# Designing a minibinder for a cysteine-rich CPCC domain-containing protein

This site mixes aromatic and aliphatic side chains, which favor burial, with charged and polar groups, which need water or a partner. A binder has to cover the first kind without stranding the second. The target is a cysteine-rich CPCC domain-containing protein from Bacteroidota, possibly a single domain of it, and the binder has 65 residues and three helices. All structures and binding outcomes here are computed, not measured.

Target sequence: MKQHIDRTEAKDIIANNEVKNLPNESKIQILKENYWWFNEKDTINESIEEGTYPKISDNFIELIHNTPNPILTKEAEILLVDYLTLKMKFATNLYLQTKIDIINYNTKNYVIGEDEIAGLCPCCENYSIGYAEDGLWEICPVCFWANGGDGPNHMTLEKAKSNFLKFGAIDEKFLKYINKEAKVKYKKKL

Starting binder: MKKLKKIAFRNADRFPVKKVDDEAELASMIVDILGEGLGASPEEVKEVFLEIYEFYMKPYLEKRR

This is the structural model for those sequences.
């Protein structure tokens, strides 16, 4: 029997499994990184309203601001799950299916639902950039091209494409920052 | 300013926390994106960079001393 799983549920299953398997020290570090950039309540609330950050309670925001090392409460782990779910917003159903098959390798799973497609990276041609509509000024997680022109990248797009084909990024120095799953996570042009 | 911070935050996410040694690379890329890309003033770039340093980089640098 084949199981059909909605893509929203699939992301939740994958994120819960990832949080379950993270060491507590890693969970705390992810929490710190995600809250310390937005030191004011209005900035966090705007991100929540835009759908680029998960909904969090006022009590939890206050806890983070008053505690230099957050304690792993149930609410903190729920937030980690929600954050990791958002990181899969633009993943393909096939990528999600592959991740679910690893978790439930005794069952054939089919992830279904309407794909959400990000903006196109002009270098690697993955739909991998943008909580904004066009992904302007975002670094592509696949090839590390900063979308918007030659200047911030210190090279032409043509050179960046050539380098990507050779070794998998616009410059070899960026390979250490690229999660190798990123190359199979997003929809590709054509 | 809010847009600049969101763009900086999204791009900081590309540098795994376990690679604190690479904060100079992160800072350089953010400066280039904000300044050369978005046309942010030097004061705007400084403000965003200090927030990145204070909340993202500083704890890692202090741990490694």
């Amino acid at each position: 029997m084949k199981q059909h799983i909605d893509r929203t549920e699939a992301k939740d299953i994958i994120a819960n499994n990832e949080v379950k398997n993270l060491p507590n020290e890693s969970k705390i570090q992810i929490l710190k990184e995600n809250y310390w950039w937005f030191n004011e309540k209005d900035t966090i609330n705007e991100s929540i309203e835009e759908g680029t950050y998960p909904k969090i309670s006022d009590n939890f925001i206050e806890l983070i601001h008053n505690t230099p090392n957050p304690i792993l409460t149930k609410e903190a782990e729920i937030l980690l799950v929600d954050y990791l779910t958002l990181k899969m917003k633009f993943a393909t159903n096939l990528y999600l299916q592959t991740k679910i098959d690893i978790i439930n390798y005794n069952t054939k799973n089919y992830v279904i639902g309407e794909d959400e497609i990000a903006g196109l990276c002009p270098c690697c041609e993955n739909y991998s950039i943008g909580y904004a509509e066009d992904g302007l000024w975002e670094i592509c997680p696949v090839c590390f091209w900063a979308n918007g022109g030659d200047g911030p990248n210190h090279m032409t797009l043509e050179k960046a494409k050539s380098n990507f084909l050779k070794f998998g990024a616009i410059d070899e120095k960026f390979l250490k920052y690229i999660n190798k799953e990123a190359k199979v996570k997003y929809k590709k042009k054509l | 300013m809010k847009k600049l911070k969101k763009i900086a935050f999204r791009n900081a996410d590309r540098f795994p926390v376990k690679k604190v040694d690479d904060e100079a690379e992160l800072a350089s890329m953010i400066v280039d994106i904000l300044g050369e890309g978005l046309g942010a003033s030097p004061e705007e770039v400084k403000e965003v960079f200090l927030e990145i340093y204070e909340f993202y980089m500083k704890p890692y640098l202090e741990k490694r001393r």

Mutations are always in the binder. Each mutant is built on and compared with the current lead, the best design so far, beginning with the starting binder.

## The surface around target W137 and I139

Problem: What follows from R to I at position 14, V to R at position 17 and G to V at position 37?

Solution: The mutant ranks lower and is dropped. In the lead, binder R14 hydrogen-bonds to the backbone of target I139 and rests against I139, P141 and F144. Binder V17 meets target Q29 and E33, while binder G37 grazes target W137 and P152. The mutant has no reliable pose, so the cause cannot be traced to one mutation.

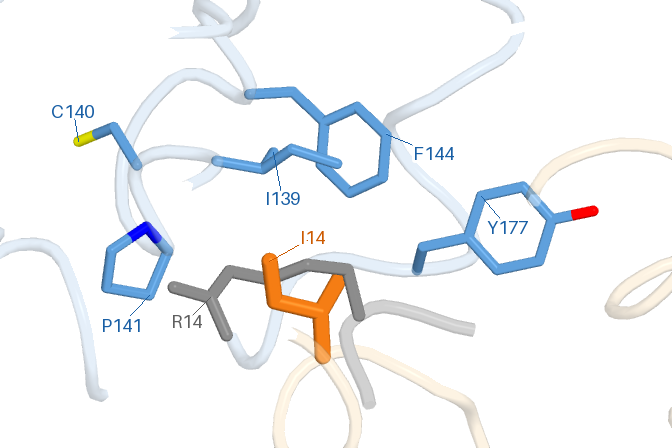
R to I at position 14 near target I139, P141 and F144, with the old side chain gray, the new one orange and target residues blue. These views use one predicted model apiece and draw its polar contacts as dashes; the description keeps to bonds found in a majority of the models.

Problem: How does I to T at position 33, in helix 2, affect the design?

Solution: Predicted affinity falls sharply, and I33 stays. It lies against target W137, I139 and A146, a nonpolar patch. Threonine is smaller and brings a hydroxyl, which probably suits this patch poorly, though the mutant cannot be placed with confidence.

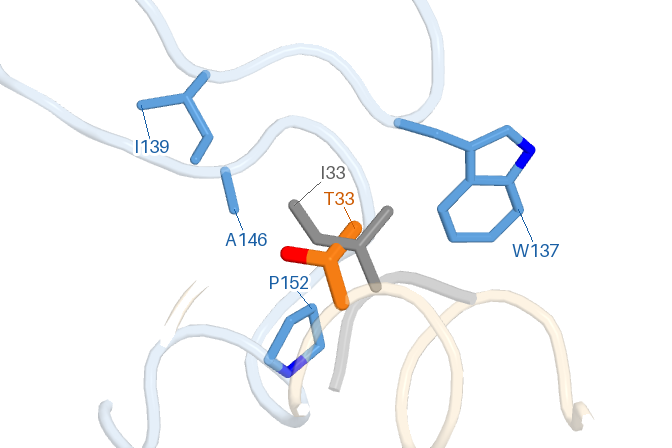
I to T at position 33, with target W137, I139, A146 and P152.

Problem: What is the effect of R to Y at position 14, in helix 1?

Solution: Predicted binding is essentially unchanged, so the lead stands. Tyrosine keeps the hydrogen bond to the target I139 backbone and still touches that residue, but loses P141 and F144. Binder D13 gains a hydrogen bond to target Y83, and binder E36 reaches target P152, perhaps compensating.

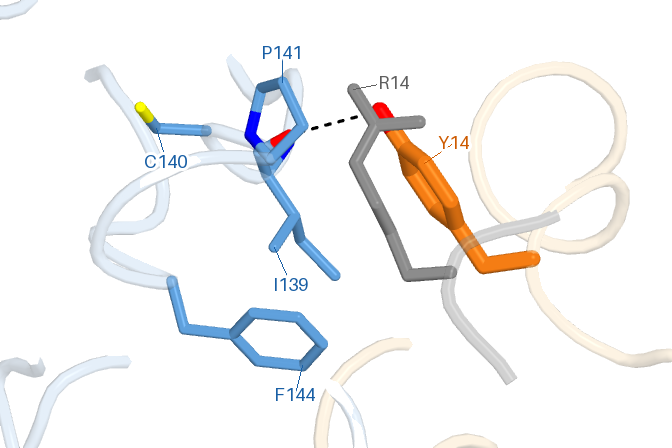
R to Y at position 14, with target I139, P141 and F144.

Problem: What happens with N to F at position 11?

Solution: This mutant underperforms badly in silico and is discarded. Binder N11, in helix 1, hydrogen-bonds to the backbone of target W137 and I139 and touches E138 and I139. No dependable pose emerges for the mutant, but a phenyl ring cannot replace an amide's hydrogen bonds and may crowd the strand.

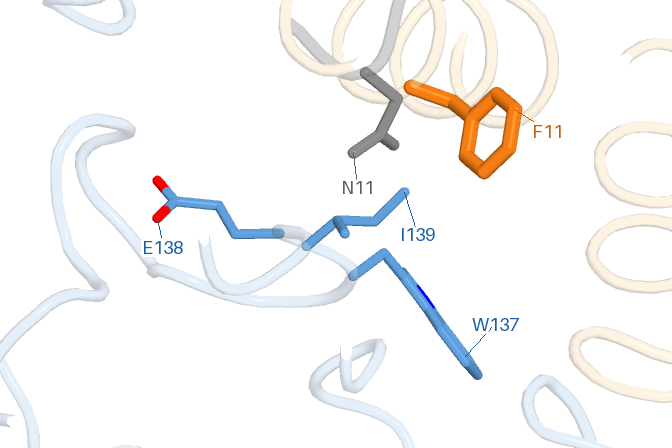
N to F at position 11, with target W137, E138 and I139.

Problem: How do R to W at position 14 and G to I at position 37 fare together?

Solution: Predicted affinity decreases steeply, and neither is kept. The binder's placement becomes uncertain. Tryptophan might fit poorly where arginine meets target I139, P141 and F144, or isoleucine might lack room beside target W137 and P152. The pair does not separate these possibilities.

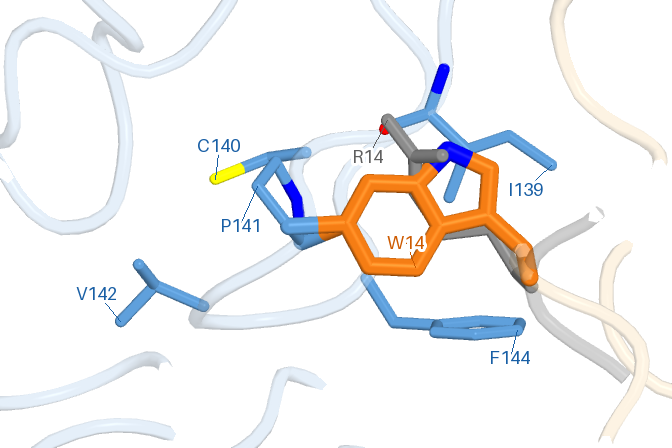
R to W at position 14, with target I139, P141, V142 and F144.

## Target F144 and F174, and the flank at W37

Problem: What comes of F to N at position 9, M to Y at position 29 and Y to K at position 56?

Solution: The mutant ranks higher and becomes the current lead. Binder M29, in helix 2, touches target I139 and F174. Tyrosine keeps both, adds A146, and hydrogen-bonds to N153 and the backbone of F144 and A146. A ring tipped with a hydroxyl seems well matched to this partly polar pocket.

Binder N9 retains target F38 but gives up the phenylalanine's contacts with N34 and W37. Binder K56 stays against target W37 and replaces packing on E33 with a hydrogen bond to its backbone. The gain belongs to the three mutations as a set.

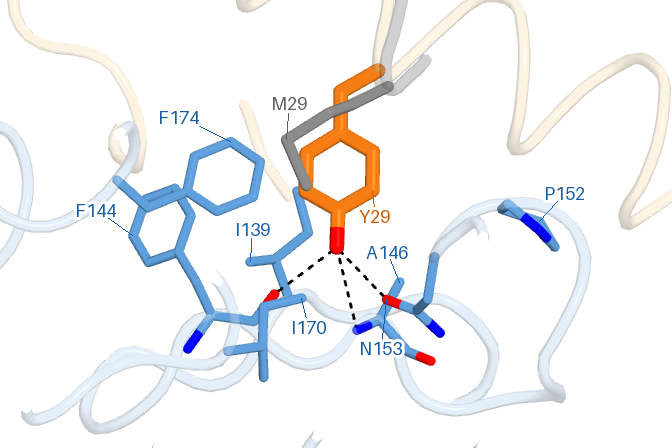
M to Y at position 29, with target I139, F144, A146, N153 and F174.

Problem: What results from D to S at position 13, Y to L at position 29 and I to Y at position 52?

Solution: Predicted affinity holds about level, and the mutant is not adopted. Binder L29 keeps only target F174, losing the tyrosine's hydrogen bonds. Binder S13 trades the aspartate's hydrogen bond to target Y83 and salt bridge to K87 for a backbone hydrogen bond to K87. Position 52 touches target W37 either way.

New contacts from binder F15 to target I139 and P141 may offset the losses. In this combination, at least, Y29 is replaceable.

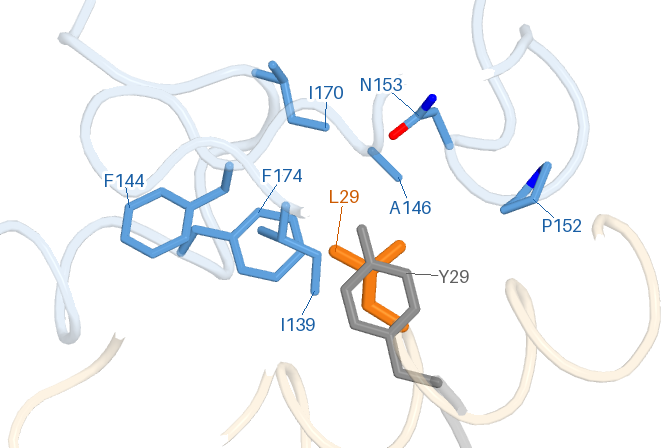
Y to L at position 29, with target I139, F144, A146, N153 and F174.

Problem: How does the design respond to I to K at position 7, in helix 1?

Solution: Predicted binding is greatly reduced, so I7 remains. In the lead it only brushes target L136 and W137, whereas lysine lies against W137. That closer contact may carry the cost of placing a charge on a nonpolar surface. Hydrogen bonds from binder D13 to target Y83 and from binder D22 to target Y177 also disappear.

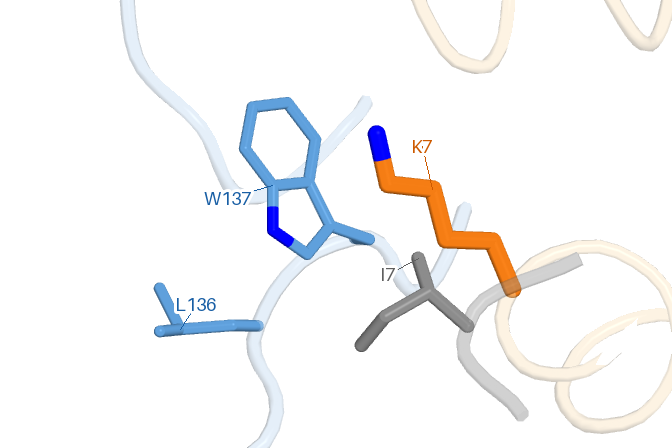
I to K at position 7, with target L136 and W137.

Problem: What do R to Y at position 14 and E to V at position 51 do together?

Solution: The pair ranks far lower and is set aside, with no trustworthy pose. In the lead, binder R14 sits near the like charge of target K87, and binder E51 touches target F38 near the like charge of E40. Removing those charges brings no net benefit. Y14 is tolerated in the starting binder, which casts suspicion on V51, but the background has since changed.

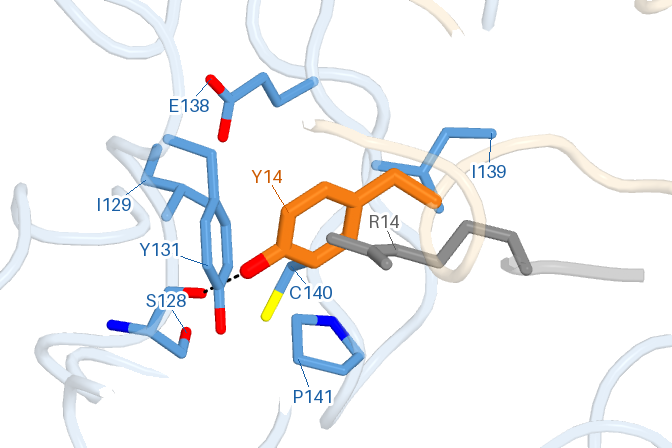
R to Y at position 14, with target Y131, E138, I139 and P141.

Problem: What does F to K at position 55, in helix 3, change?

Solution: The ranking barely moves, and the lead keeps F55. Phenylalanine makes only glancing contact with target W36, W37 and N39. Lysine settles against W37, but binder K56 loses its own contact there, so one lysine may simply be replacing the other.

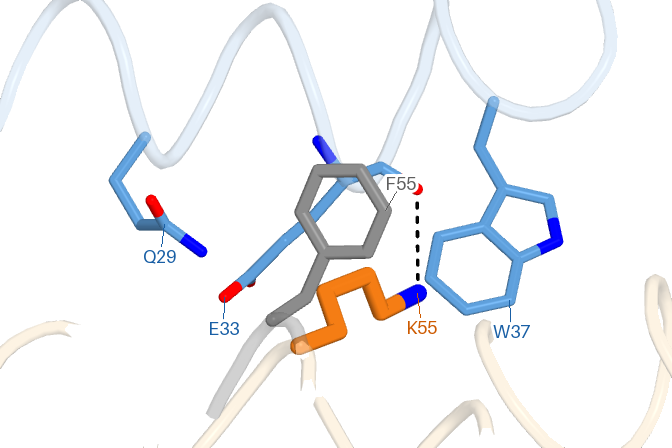
F to K at position 55, with the old binder laid onto the new pose beside target Q29, E33 and W37.

## Helix 2 beside target P152

Problem: What follows from D to T at position 32, G to L at position 37 and L to M at position 38?

Solution: Predicted affinity drops a long way, and the lead is retained. Binder D32 touches target P152 and hydrogen-bonds to H154, while threonine makes no lasting contact. Binder L37 presses on target W137 and P152, and binder M38 meets W137 as leucine does.

Binder D22 and E25 both lose packing against target Y177, and binder Y29 loses its hydrogen bond to the target F144 backbone. Added bulk at position 37 may shift the helix, although the lost aspartate could matter as much.

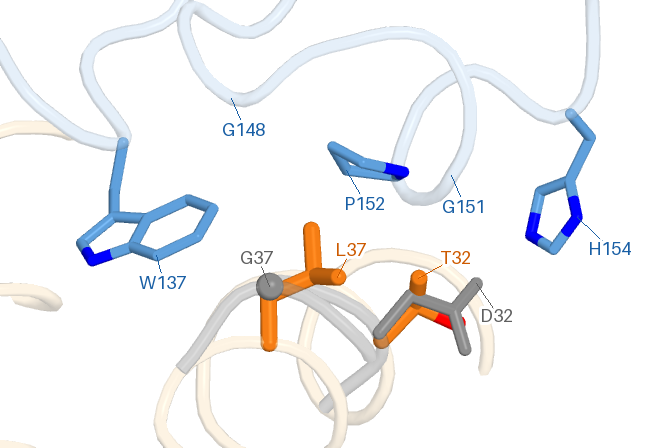
G to L at position 37 and D to T at position 32, with target W137, G151, P152 and H154.

## Helices 1 and 3 along target W37 and F38

Problem: How does the binder fare with K to R at position 5, A to P at position 8 and K to H at position 56?

Solution: It underperforms by a wide margin in silico, lacks a credible pose and is dropped. In the lead, binder K5 forms a salt bridge with target E40, binder K5 and A8 touch target F38, and binder K56 engages target E33 and W37. Proline has no backbone NH and could disrupt helix 1, making it a plausible but unproven cause.

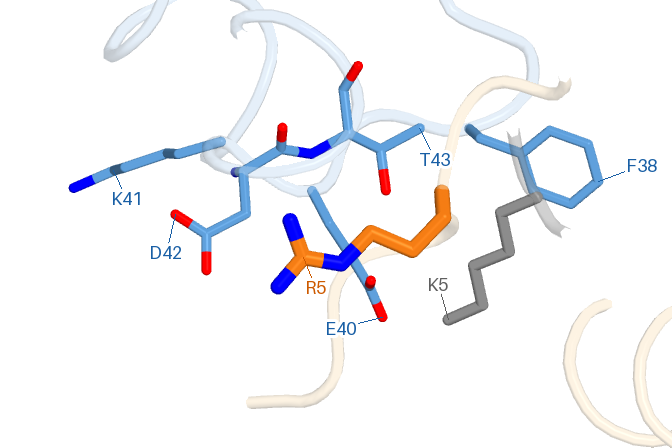
K to R at position 5, with the mutant laid onto the earlier design's pose beside target F38, E40 and D42.

Problem: What is the outcome of N to I at position 9 with N to H at position 11?

Solution: Predicted binding is much reduced, and both asparagines stay. Binder N9 touches target F38, and binder N11 bonds to the backbone of target W137 and I139. The mutant's position is unresolved. As with phenylalanine, a ring at position 11 may fail to reproduce the amide's geometry, though I9 could contribute.

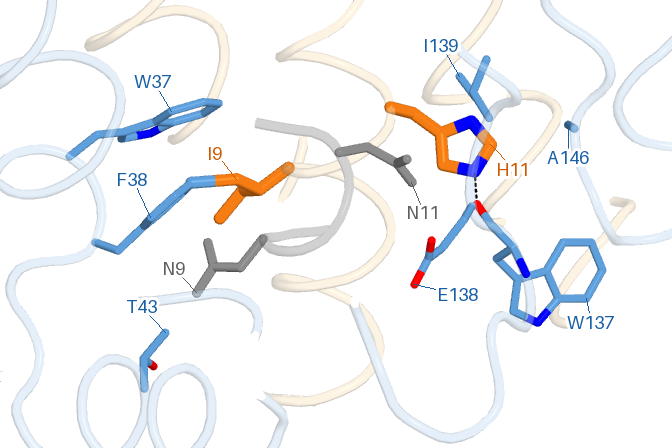
N to H at position 11 and N to I at position 9, with target W37, F38, W137 and I139.

Problem: What happens when L to M at position 38 accompanies F to K at position 55?

Solution: Predicted affinity rises, making this mutant the current lead. Binder M38 keeps the contact with target W137. Binder K55 lies against target W37 and hydrogen-bonds to its backbone, where phenylalanine only skims the surface. Binder I7 now meets target W137, and binder R10 forms a salt bridge with target E138, while binder K5 and N9 leave target F38.

Because K55 alone is neutral on the same lead, methionine appears to contribute, alone or in concert with it. Its flexibility may let the binder settle differently around W137.

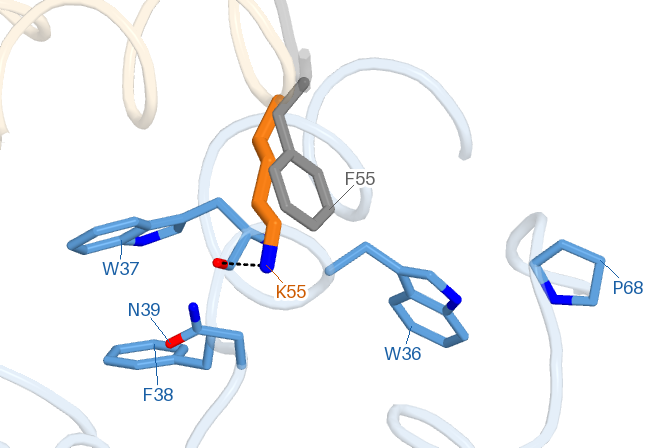
F to K at position 55, with target W36, W37, F38 and N39.

Problem: What results from K to I at position 46 and P to A at position 59, both in helix 3?

Solution: The mutant ranks lower and is not carried forward. Position 46 has no persistent target contact with either residue. Alanine at position 59 reaches target W37, which proline does not, but binder N9 loses W37, binder K56 loses its bond to the target E33 backbone, and binder Y60 leaves target Q29.

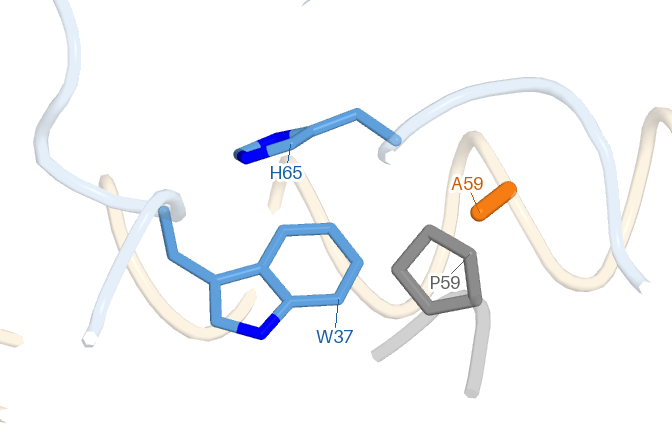
P to A at position 59, with the old binder laid onto the new pose beside target W37 and H65.

Problem: What does P to A at position 59 do by itself?

Solution: Predicted affinity decreases, so P59 stays. Neither residue holds a steady target contact here, leaving no direct explanation. Binder R14 and Y29 lose packing on target F144, hinting that proline influences the binder's shape and how it sits.

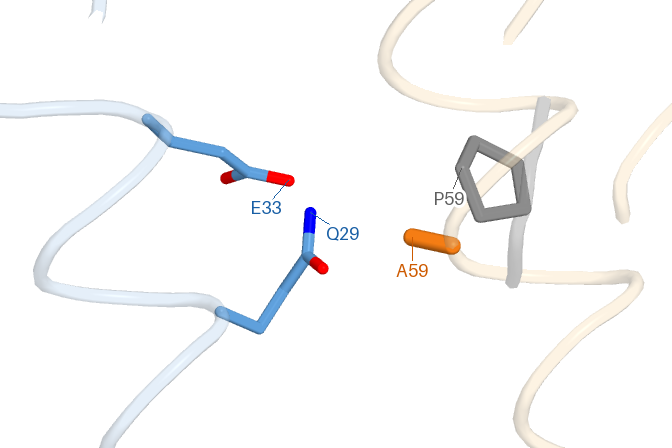
P to A at position 59, with the old binder laid onto the new pose beside target Q29 and E33.

## The start of helix 2 and the charged rim

Problem: What is the effect of E to F at position 23?

Solution: The mutant outperforms the current lead in silico and replaces it. Neither side chain contacts the target consistently, so the effect is presumably indirect. Binder E25 gains target F174, binder E51 gains target W37, and binder K56 exchanges its bond to the target E33 backbone for a salt bridge with that residue.

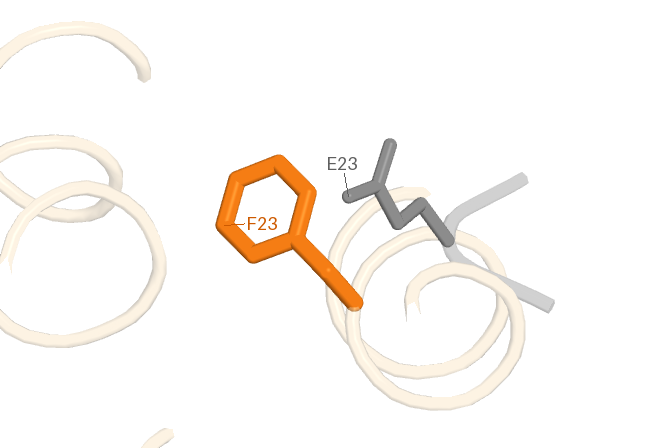
E to F at position 23, with no target residue close enough to be drawn.

Problem: What comes of R to A at position 10 with E to S at position 54?

Solution: Predicted binding is about the same, and the lead is kept. Binder R10 forms salt bridges with target E50 and E138, whereas alanine only grazes A132. Binder S54 sits closer against target W37 than glutamate does. The salt bridges may be worth little in competition with water, or new contacts may compensate.

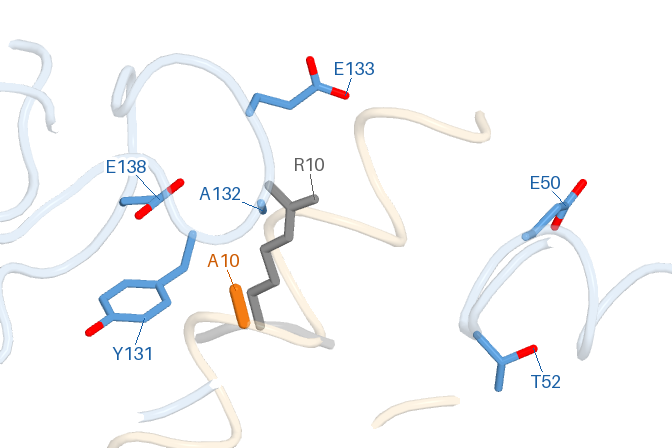
R to A at position 10, with target E50, A132, E133 and E138.

## What this target wants from a binder

The best design is the mutant that introduces F23. It also carries N9, Y29, M38, K55 and K56, ranks far higher than the starting binder, and has a confidently predicted interface.

Final binder: MKKLKKIANRNADRFPVKKVDDFAELASYIVDILGEGMGASPEEVKEVFLEIYEKKMKPYLEKRR

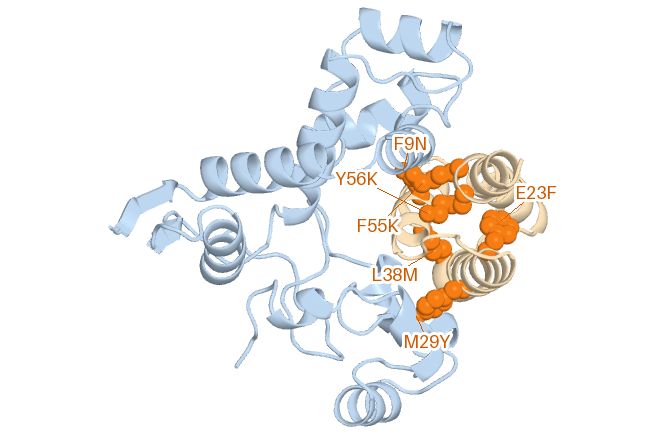
The whole final complex, with the target pale blue, the binder pale orange and side chains that differ from the start shown as orange spheres.

The predictions favor nonpolar cover for target W137 and I139, supplied by binder I7, I33 and M38, alongside a small amide at position 11 that bonds to the target backbone. Single mutations give the clearest support for I7, N11 and I33. Binder R14 and Y29 combine packing with backbone hydrogen bonds around target I139 and F144, though each can be replaced in some settings.

At the edges, the favored design has binder K55 and K56 near target E33 and W37, binder D32 at target H154, and binder D22 and E25 paired with target K176 and K173. Binder K6 and R10 face target glutamates, although R10 appears dispensable. F23 and P59 are preferred for reasons that direct contacts do not settle.

The predictions argue against lysine at position 7, rings at position 11 and threonine at position 33. Larger residues at position 37 and proline at position 8 also look unfavorable, though both appear only alongside other mutations.